# Side-chain edits in an antibody Fv directed at the putative hydrolase C176_11464

The target was the putative metal-dependent hydrolase C176_11464 from Bacillales, or possibly one domain of it.

Target sequence: MMNERFPIGEFVCTEHISTEEIKSWENEIRTLPIRLKDVVNHLTDEALENTYREGSWTIRQIVHHIADSHMNAYIRFKLALTEETPTIKPYSEDKWAELPDSKLPIATSLKIIESLHERWIYLIENLTDEQLKRTFIHPDSGAVSLEKNIGIYAWHGNHHLAHIKNALK

Starting Fv: VH: QVQLQQPGAELVKPGASVKLSCKASGYTFTSKAFNWVKQRPGQGLEWIGNIDRYEDIINYNEKFKRKATLTVDTSSSTAYMQLSSLTSDDSAVYYCVRLDVVNPDENYWGQGTLVTVSA VL: DIVMTQAAPSVSVTPGESVSISCRSSKSLVLGNGLIFLYWFLQRPGQSPQLLIYRASNRASGVPDRFSGSGSGTAFTLRISRVEAEDVGVYYCLQLLDYPRTFGAGTKLELK

Predicted complex (target, then binder):
């Protein structure tokens, strides 16, 4: 039986990341804003308060979290491209999800996600193989390469989209 | 003061499963990954896996991927590891550990849970 | 997987003298900005491991200055000067560069 917390499983990444894998992940990042909007844009305020399991975030919180998370990821991408193996500051996702702007209409974060992913995909498509090997340091993970990070966020978008779909069942 | 609290011992039968807990306590909240480490009697340390707080990615040592299932309950600051299909090779002390590659003050070991698999 | 090798399973030292413990990795643990992902732990008899050295050469809080770490690339050394009875235990190196995380097999410190 599939875990409610990990409805599409864990992120899996091999030691060698192929060009085909990177292109597939790029396409998942590129299409997420449309795929997300298709699922949530018609929902009522009542439906946005649904959860996918007891104690989980609501659909509203998940949409705002995607914006927050992917903004951080985009910034970390640029830091790793412009600095030598920078240490990034992690954030408390749970505490961010409780801030007042996470109660706003989801349209605000859908606009952020759309514009952010447009810039992000443009950036990724213009990186060399050697730029994709650049890293940043996360205090829990250690070194994270940009090519692995592309895979992480392709998965992350699908992961939370699955949470949203499950909250609507 | 942050502490990682683990039960002292578990006695289980071959073929069964056991779910080990690790509760973080203290007033300093942390979002650090909970790592799990195995130590058989008189032997060294083996890393089993963690839930990395970078998007809650789960990482397993391949040796344990079919043996261990890692979960976390962030609301209670409790990590869990379920060990399945127990055999005598699973008899060991199991530690939960918080690790930070940057800040040494965020590195804590639990006291370990002794799992004994006996008919 | 990064293999961590502690070639000596044990070392013996006269109290008050110095000892060195070696650790080698199958892959460089150094990144571009000089960060080194090598950590040393001591497990005293009957206790959980405790952090001694982080990032190859930095002492953790409360660790006496007679403990020092050195090395880079694939070769690392823990040095203990003026060895005391409380230093008895097993010393492990750990790499935090890649998953899976891997420990050395340990080096037991014994007093002569």
């Amino acid at each position: 039986m599939m875990n409610e917390r990990f409805p599409i499983g864990e992120f899996v990444c091999t030691e060698h990341i192929s060009t085909e894998e990177i292109k597939s992940w790029e396409n998942e990042i590129r299409t997420l804003p449309i795929r997300l909007k298709d699922v949530v844009n018609h929902l009522t305020d009542e439906a946005l308060e649904n959860t996918y399991r007891e104690g989980s975030w609501t659909i509203r919180q998940i949409v705002h979290h995607i914006a927050d998370s992917h903004m951080n990821a985009y910034i970390r991408f640029k830091l790793a491209l412009t600095e030598e193996t920078p240490t990034i500051k992690p954030y408390s996702e749970d505490k961010w999800a409780e801030l007042p702007d996470s109660k706003l209409p989801i349209a605000t974060s859908l606009k952020i996600i759309e514009s952010l992913h447009e810039r992000w995909i443009y950036l990724i498509e213009n990186l060399t193989d050697e730029q994709l090997k650049r890293t940043f340091i996360h205090p829990d993970s250690g070194a994270v390469s940009l090519e692995k990070n592309i895979g992480i966020y392709a998965w992350h978008g699908n992961h939370h989209l699955a949470h949203i779909k499950n909250a609507l069942k | 003061q942050v502490q990682l609290q683990q039960p002292g011992a578990e006695l289980v039968k071959p073929g069964a499963s056991v779910k080990l807990s690790c509760k973080a306590s203290g007033y300093t909240f942390t979002s650090k990954a909970f790592n799990w480490v195995k130590q058989r009697p008189g032997q060294g340390l083996e890393w089993i896996g963690n839930i990395d707080r970078y998007e809650d990615i789960i990482n397993y040592n391949e040796k344990f991927k079919r043996k261990a299932t890692l979960t976390v309950d962030t609301s209670s600051s409790t990590a869990y590891m379920q060990l399945s299909s127990l055999t005598s090779d699973d008899s060991a002390v199991y530690y939960c550990v918080r690790l930070d590659v940057v800040n040494p003050d965020e590195n804590y070991w639990g006291q370990g849970t002794l799992v004994t698999v006996s008919a | 997987d990064i293999v961590m090798t502690q070639a000596a399973p044990s070392v013996s030292v006269t109290p008050g003298e110095s000892v060195s413990i070696s650790c080698r990795s199958s892959k460089s643990l150094v990144l571009g900005n000089g960060l080194i992902f090598l950590y040393w732990f001591l497990q005293r008899p009957g206790q959980s491991p405790q952090l001694l050295i982080y990032r190859a050469s930095n002492r953790a809080s409360g660790v006496p200055d007679r403990f020092s770490g050195s090395g880079s690339g694939t070769a690392f050394t823990l040095r203990i000067s003026r060895v005391e009875a409380e230093d008895v235990g097993v010393y492990y190196c750990l790499q935090l560069l890649d998953y899976p995380r891997t420990f050395g097999a340990g080096t037991k410190l014994e007093l002569k």

Binder residues are prefixed HC (heavy chain) or LC (light chain); unprefixed residues belong to the target. Numbering is sequential along each chain. All structures and binding effects were computed, and none has been tested experimentally.

The starting site centred on the strands and loop spanning Ile137 to Ala143. CDR-H2 reached toward helical Ile152 and His156, and CDR-L1 toward a loop carrying Glu84 and Thr85.

## HC A33K, HC Y54R and LC G32D

HC Ala33 rested on Asp140, HC Tyr54 packed among Phe136, His138, Val144, Ile152 and Tyr153, and LC Gly32 grazed Glu84. The variant was predicted to bind far worse and could not be placed reliably. New charges in close quarters may have been costly, but no edit was isolated.

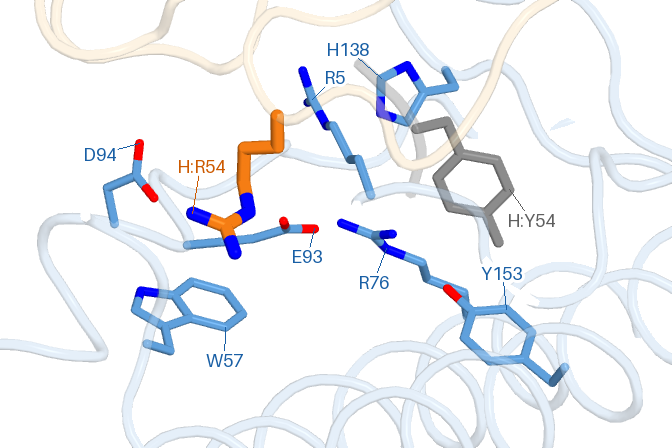
HC Y54R overlaid on the earlier pose near His138 and Tyr153, with the old side chain gray, the new one orange and target residues blue. The close-ups each come from a single predicted structure, whose polar contacts are dashed; the text follows the consensus of the predictions, so the two can differ.

## LC N33Y

LC Asn33, in CDR-L1, lay against Glu84 and Thr85 and hydrogen-bonded to the Thr85 backbone. With tyrosine, predicted affinity fell sharply and the pose became uncertain. A bulky ring probably could not reproduce the amide's short-range bond.

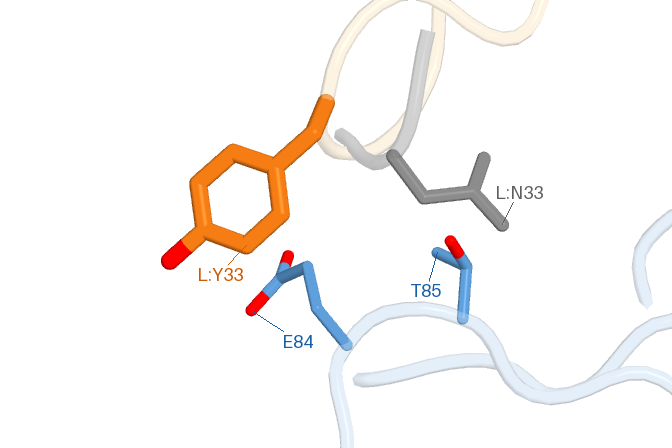
LC N33Y beside Glu84 and Thr85.

## HC D100L

HC Asp100, in CDR-H3, packed against Pro139. Leucine was expected to reduce affinity. No dependable pose emerged, so the cause remained unclear, though a purely hydrophobic side chain may suit this position poorly.

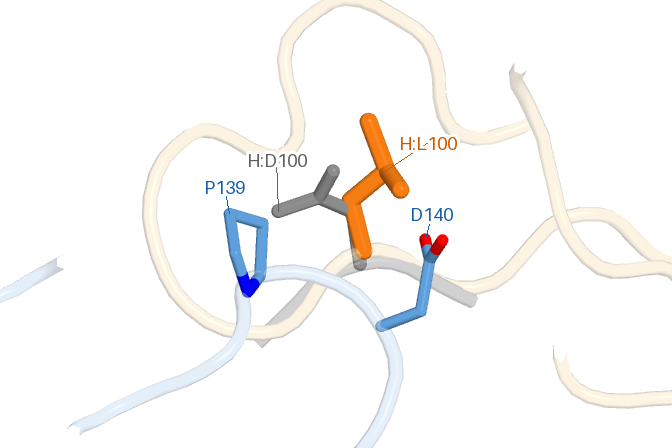
HC D100L beside Pro139 and Asp140.

## LC G32S

LC Gly32 made only glancing contact with Glu84. The serine variant was expected to be a stronger binder and became the running best. LC Ser32 brushed both Glu84 and Thr85, perhaps offering this loop a small polar partner without adding charge.

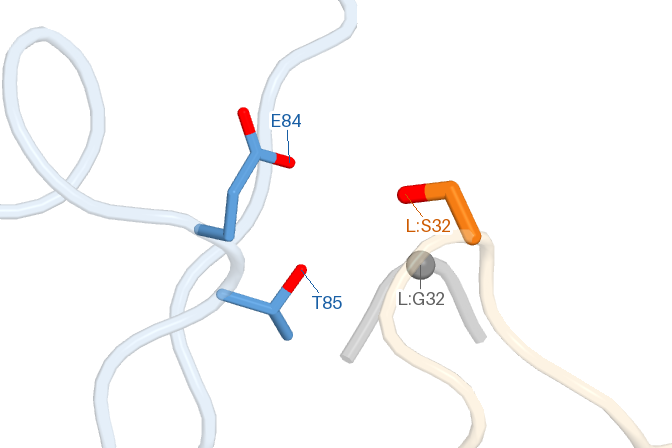
LC G32S beside Glu84 and Thr85.

## LC R101F

LC Arg101, in CDR-L3, hydrogen-bonded to the backbone of Asp140 and Ser141. The variant was predicted to bind worse. Phenylalanine packed on Ser141 but could not donate those bonds, and HC Tyr54 lost contact with Phe136 and Asn149. In this pose, new contacts elsewhere apparently did not compensate.

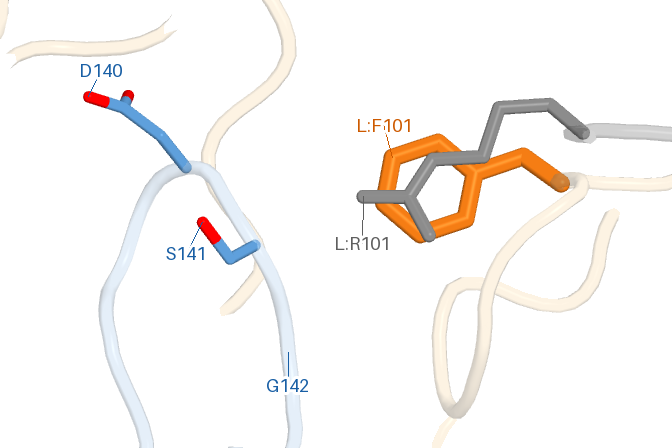
LC R101F beside Asp140, Ser141 and Gly142.

## HC Y54F, LC F37W and LC Y99S

HC Tyr54 hydrogen-bonded to Asn149, LC Phe37 packed on Ile137, and LC Tyr99 lay on Ser141 while bonding to the Asp140 backbone. Together the edits were expected to reduce affinity. Both new aromatic residues preserved the packing, but the Asn149 bond vanished and LC Ser99 made no lasting contact. Either loss could have contributed.

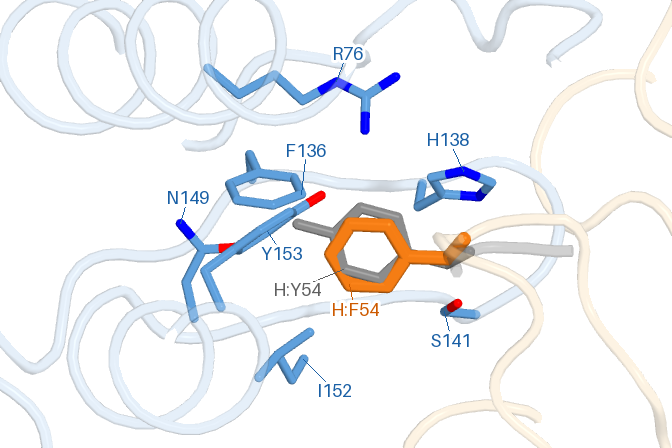
HC Y54F among Phe136, His138, Asn149, Ile152 and Tyr153.

## LC L96V

LC Leu96, in CDR-L3, sat at the margin of Ser141 and Gly142. Predicted affinity fell with valine. The shorter side chain only grazed Ser141, and more distant contacts rearranged, with LC Leu31 leaving Ala143. This suggested an indirect role in supporting the binder's loops.

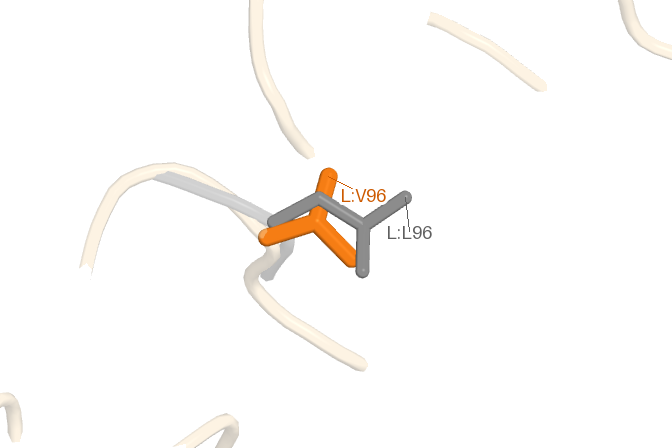
LC L96V, with no target residue near enough to be drawn.

## HC Y54S, LC F37L and LC R101F

These edits replaced the HC Tyr54 ring beside His138 and Ile152, the LC Phe37 ring on Ile137, and the LC Arg101 side chain bonded to the target backbone. The variant was predicted to bind better and became the running best.

The pose shifted. HC Ser54 now touched Trp57, HC Ser31 bonded to the Tyr91 backbone, LC Phe101 packed on Ser141, and LC Leu37 had no persistent partner. Removing the tyrosine may have let CDR-H2 resettle, although credit could not be divided. LC R101F, unfavorable alone, was thus carried forward in a different setting.

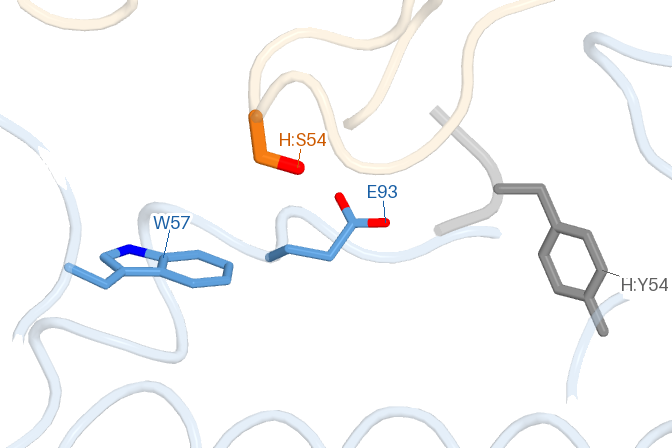
HC Y54S near Trp57 and Glu93, with the old binder overlaid on the new pose.

## HC A33K, HC E55I and HC D100A

HC Ala33 packed on Asp140 and bonded to it through its backbone, HC Glu55 formed salt bridges with Arg5 and Arg53, and HC Asp100 skimmed Pro139. The variant was expected to be a much weaker binder. Its placement was unresolved, but isoleucine could not pair with the arginines, and lysine may have crowded Asp140.

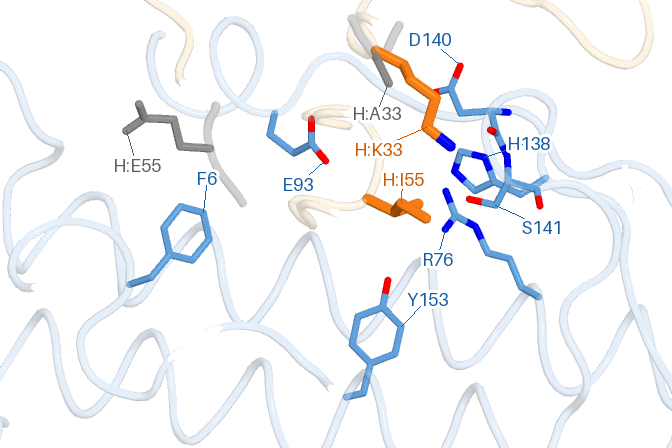
HC E55I and HC A33K overlaid on the earlier pose near Phe6, Glu93 and Asp140.

## HC S31G, HC V102Y and LC F101N

HC Ser31 bonded to the Tyr91 backbone, HC Val102 touched Thr87, and LC Phe101 rested on Ser141. Predicted affinity dropped steeply. With no credible pose, the effects of the missing hydroxyl, the larger CDR-H3 residue and the lost ring could not be separated.

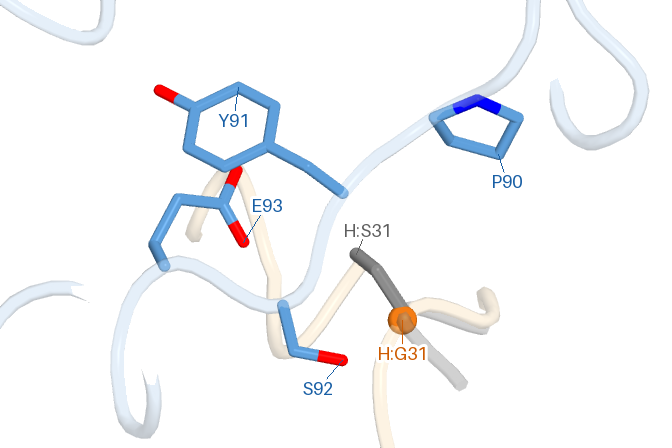
HC S31G overlaid on the earlier pose beside Pro90, Tyr91 and Ser92.

## HC R53K

HC Arg53, in CDR-H2, formed a salt bridge with Asp94. The lysine variant was predicted to bind worse. It retained the charge but held no stable contact, and the bonds from HC Ser31 to Tyr91 and HC Ala33 to Asp140 disappeared. Arginine's reach and broad guanidinium group probably mattered.

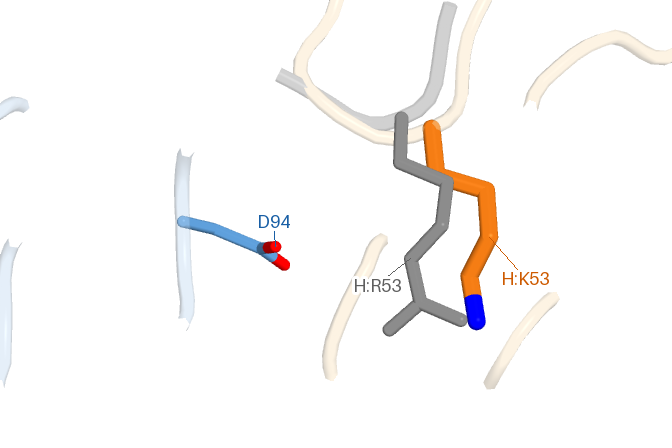
HC R53K beside Asp94.

## HC S31N, HC D100R and LC L96Y

HC Ser31 engaged Tyr91, while HC Asp100 lightly touched Pro139 and LC Leu96 bordered Ser141 and Gly142. The combination was expected to reduce affinity greatly and yielded no reliable pose. Every replacement was larger, making crowding a plausible but unconfirmed cause.

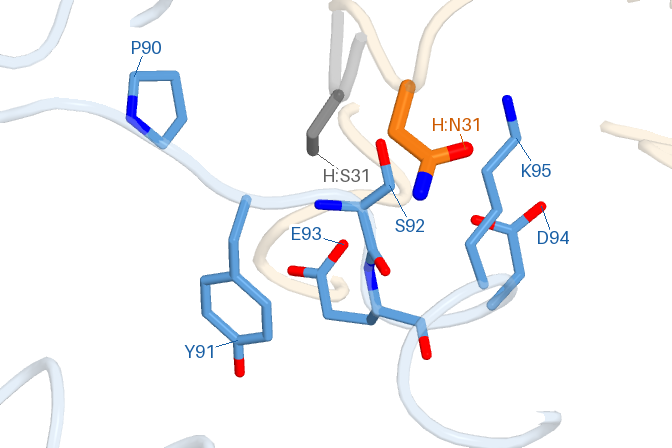
HC S31N overlaid on the earlier pose beside the segment from Pro90 to Lys95.

## HC D56E

HC Asp56, in CDR-H2, hydrogen-bonded to the helical residues His65, His156 and His160, close to the like-charged Glu93. Predicted affinity rose with glutamate, and this variant became the running best. HC Glu56 kept those bonds and added packing on His65 and Glu93, while HC Ser54 gained hydrogen bonds to Asp94. The extra methylene probably let the carboxylate reach the histidines with the loop better seated.

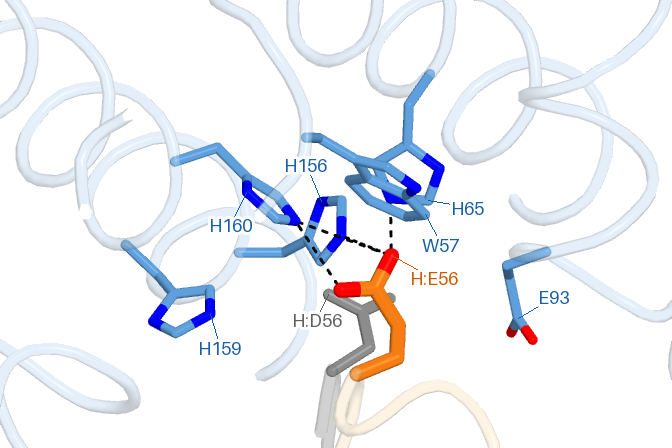
HC D56E among His65, Glu93, His156 and His160.

## HC E55Y, HC V102L and LC Y99L

HC Glu55 paired with Arg5 and Arg53, HC Val102 grazed Thr87 and Ile137, and LC Tyr99 hydrogen-bonded to Ser141 and the Asp140 backbone. The variant was predicted to bind far worse. HC Tyr55 packed on Arg5 and Phe6, HC Leu102 on Thr87 and Ile137, and LC Leu99 on Ser141. This packing apparently could not offset the lost polar contacts, with the HC Glu55 salt bridges a likely factor.

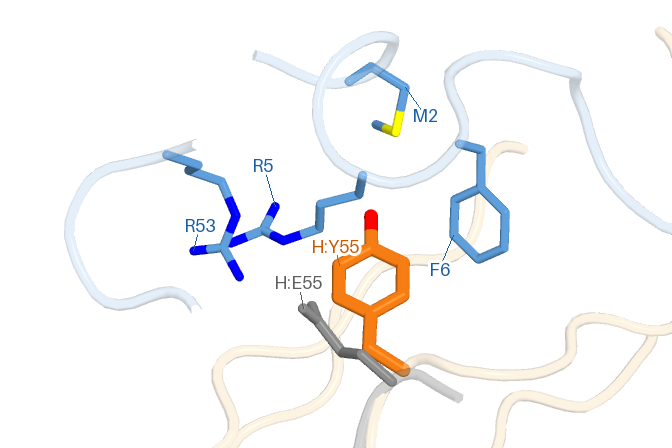
HC E55Y beside Arg5, Phe6 and Arg53.

## HC S31G, HC K32I and HC S54Y

HC Ser31 by now only brushed Asp140. HC Lys32 bonded to the Tyr91 backbone and paired with Glu93, and HC Ser54 hydrogen-bonded to Glu93 and Asp94. A much weaker binder was expected. HC Gly31 and HC Ile32 scarcely reached Asp140, and the restored HC Tyr54 lay on Ser92, Glu93 and Asp94 instead of returning to its original pocket. The acidic patch had probably lost important polar partners.

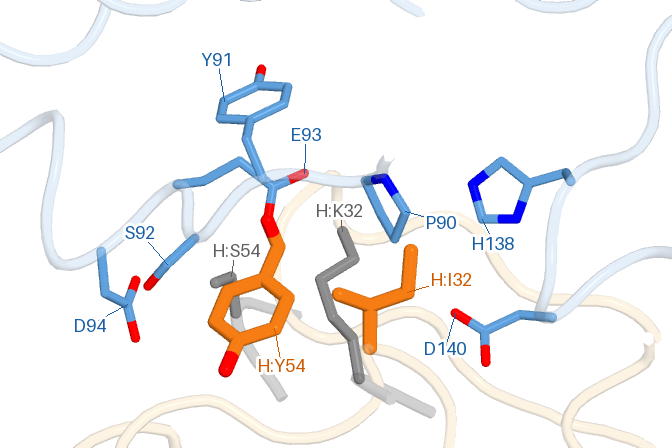
HC S54Y and HC K32I near Tyr91, Glu93, Asp94 and Asp140.

## HC I58V, HC D100H and LC Y99L

HC Ile58 packed on Phe6, HC Asp100 hardly touched Pro139, and LC Tyr99 bonded to Asp140 and Ser141. The edits were expected to enhance affinity, and the variant became the running best. HC Val58 contacted Phe6 and Glu10, HC His100 packed on Pro139, and LC Leu99 stayed on Ser141, while HC Asn50 gained a bond to the Asp140 backbone. A polar ring may suit the proline, but no edit was isolated. The LC Tyr99 hydrogen bonds were evidently dispensable here.

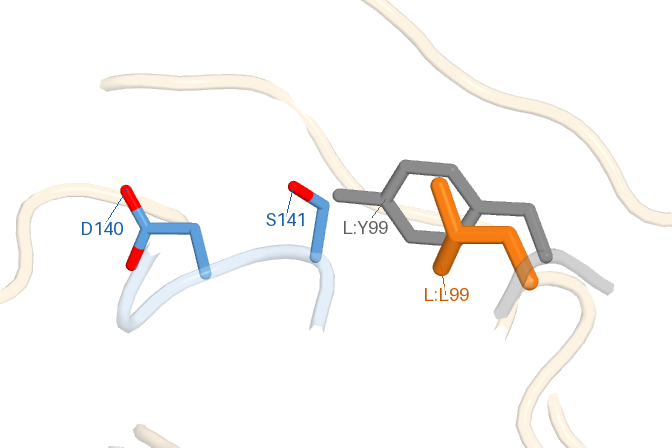
LC Y99L beside Asp140 and Ser141.

## LC L31F

LC Leu31, in CDR-L1, packed against Thr85 and Ile137. With phenylalanine, predicted affinity fell markedly and no pose could be trusted. The rigid ring may have been too large for the space between them.

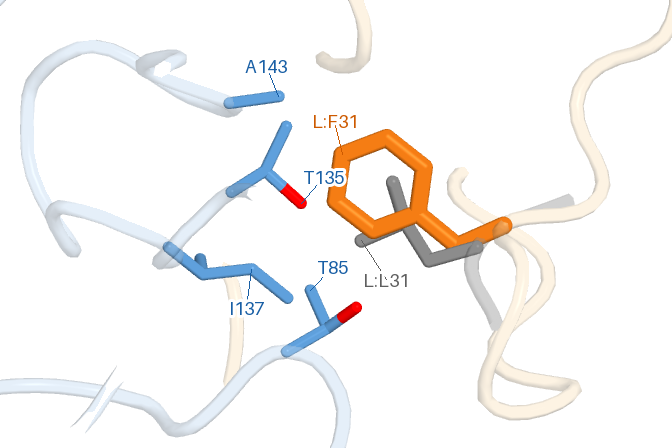
LC L31F near Thr85, Ile137 and Ala143.

## The resulting design and the target's preferences

The best design combined HC Y54S, D56E, I58V and D100H with LC G32S, F37L, Y99L and R101F. It was predicted to bind far better than the starting Fv, with a confidently modelled interface.

Final Fv: VH: QVQLQQPGAELVKPGASVKLSCKASGYTFTSKAFNWVKQRPGQGLEWIGNIDRSEEIVNYNEKFKRKATLTVDTSSSTAYMQLSSLTSDDSAVYYCVRLHVVNPDENYWGQGTLVTVSA VL: DIVMTQAAPSVSVTPGESVSISCRSSKSLVLSNGLILLYWFLQRPGQSPQLLIYRASNRASGVPDRFSGSGSGTAFTLRISRVEAEDVGVYYCLQLLDLPFTFGAGTKLELK

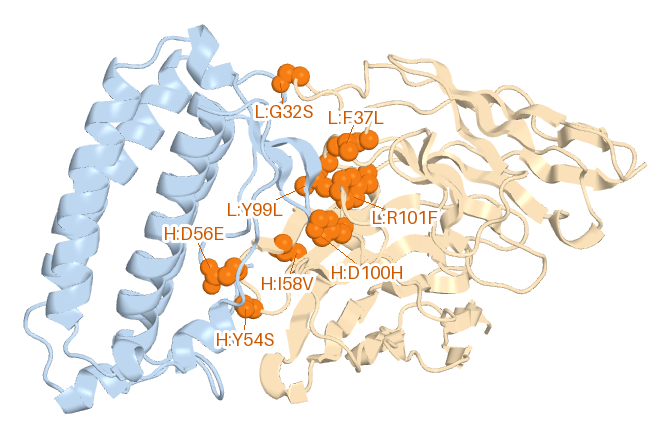
The final complex, with the target pale blue, the binder pale orange and side chains differing from the start shown as orange spheres.

The predictions favored a CDR-H2 matched to its polar surroundings: glutamate at HC 56 for His65, His156 and His160, glutamate at HC 55 for Arg5 and Arg53, and arginine at HC 53 for Asp94. Serine at HC 54 and lysine at HC 32 completed the pairing with Glu93 and Asp94.

Along Ile137 to Ala143, they favored backbone hydrogen bonds and close packing, with alanine at HC 33, histidine at HC 100, valines at HC 101 and 102, leucine at LC 99 and phenylalanine at LC 101. Glu84 and Thr85 suited the small polar LC Ser32 and LC Asn33, which both hydrogen-bonded there in the final model.

The clearest changes to avoid, each predicted to weaken binding alone, were aromatic rings at LC 31 or 33, valine at LC 96, lysine at HC 53 and leucine at HC 100. Lysine at HC 33 and removal of the charges at HC 32 or 55 also looked unfavorable, although these were tested only in combination.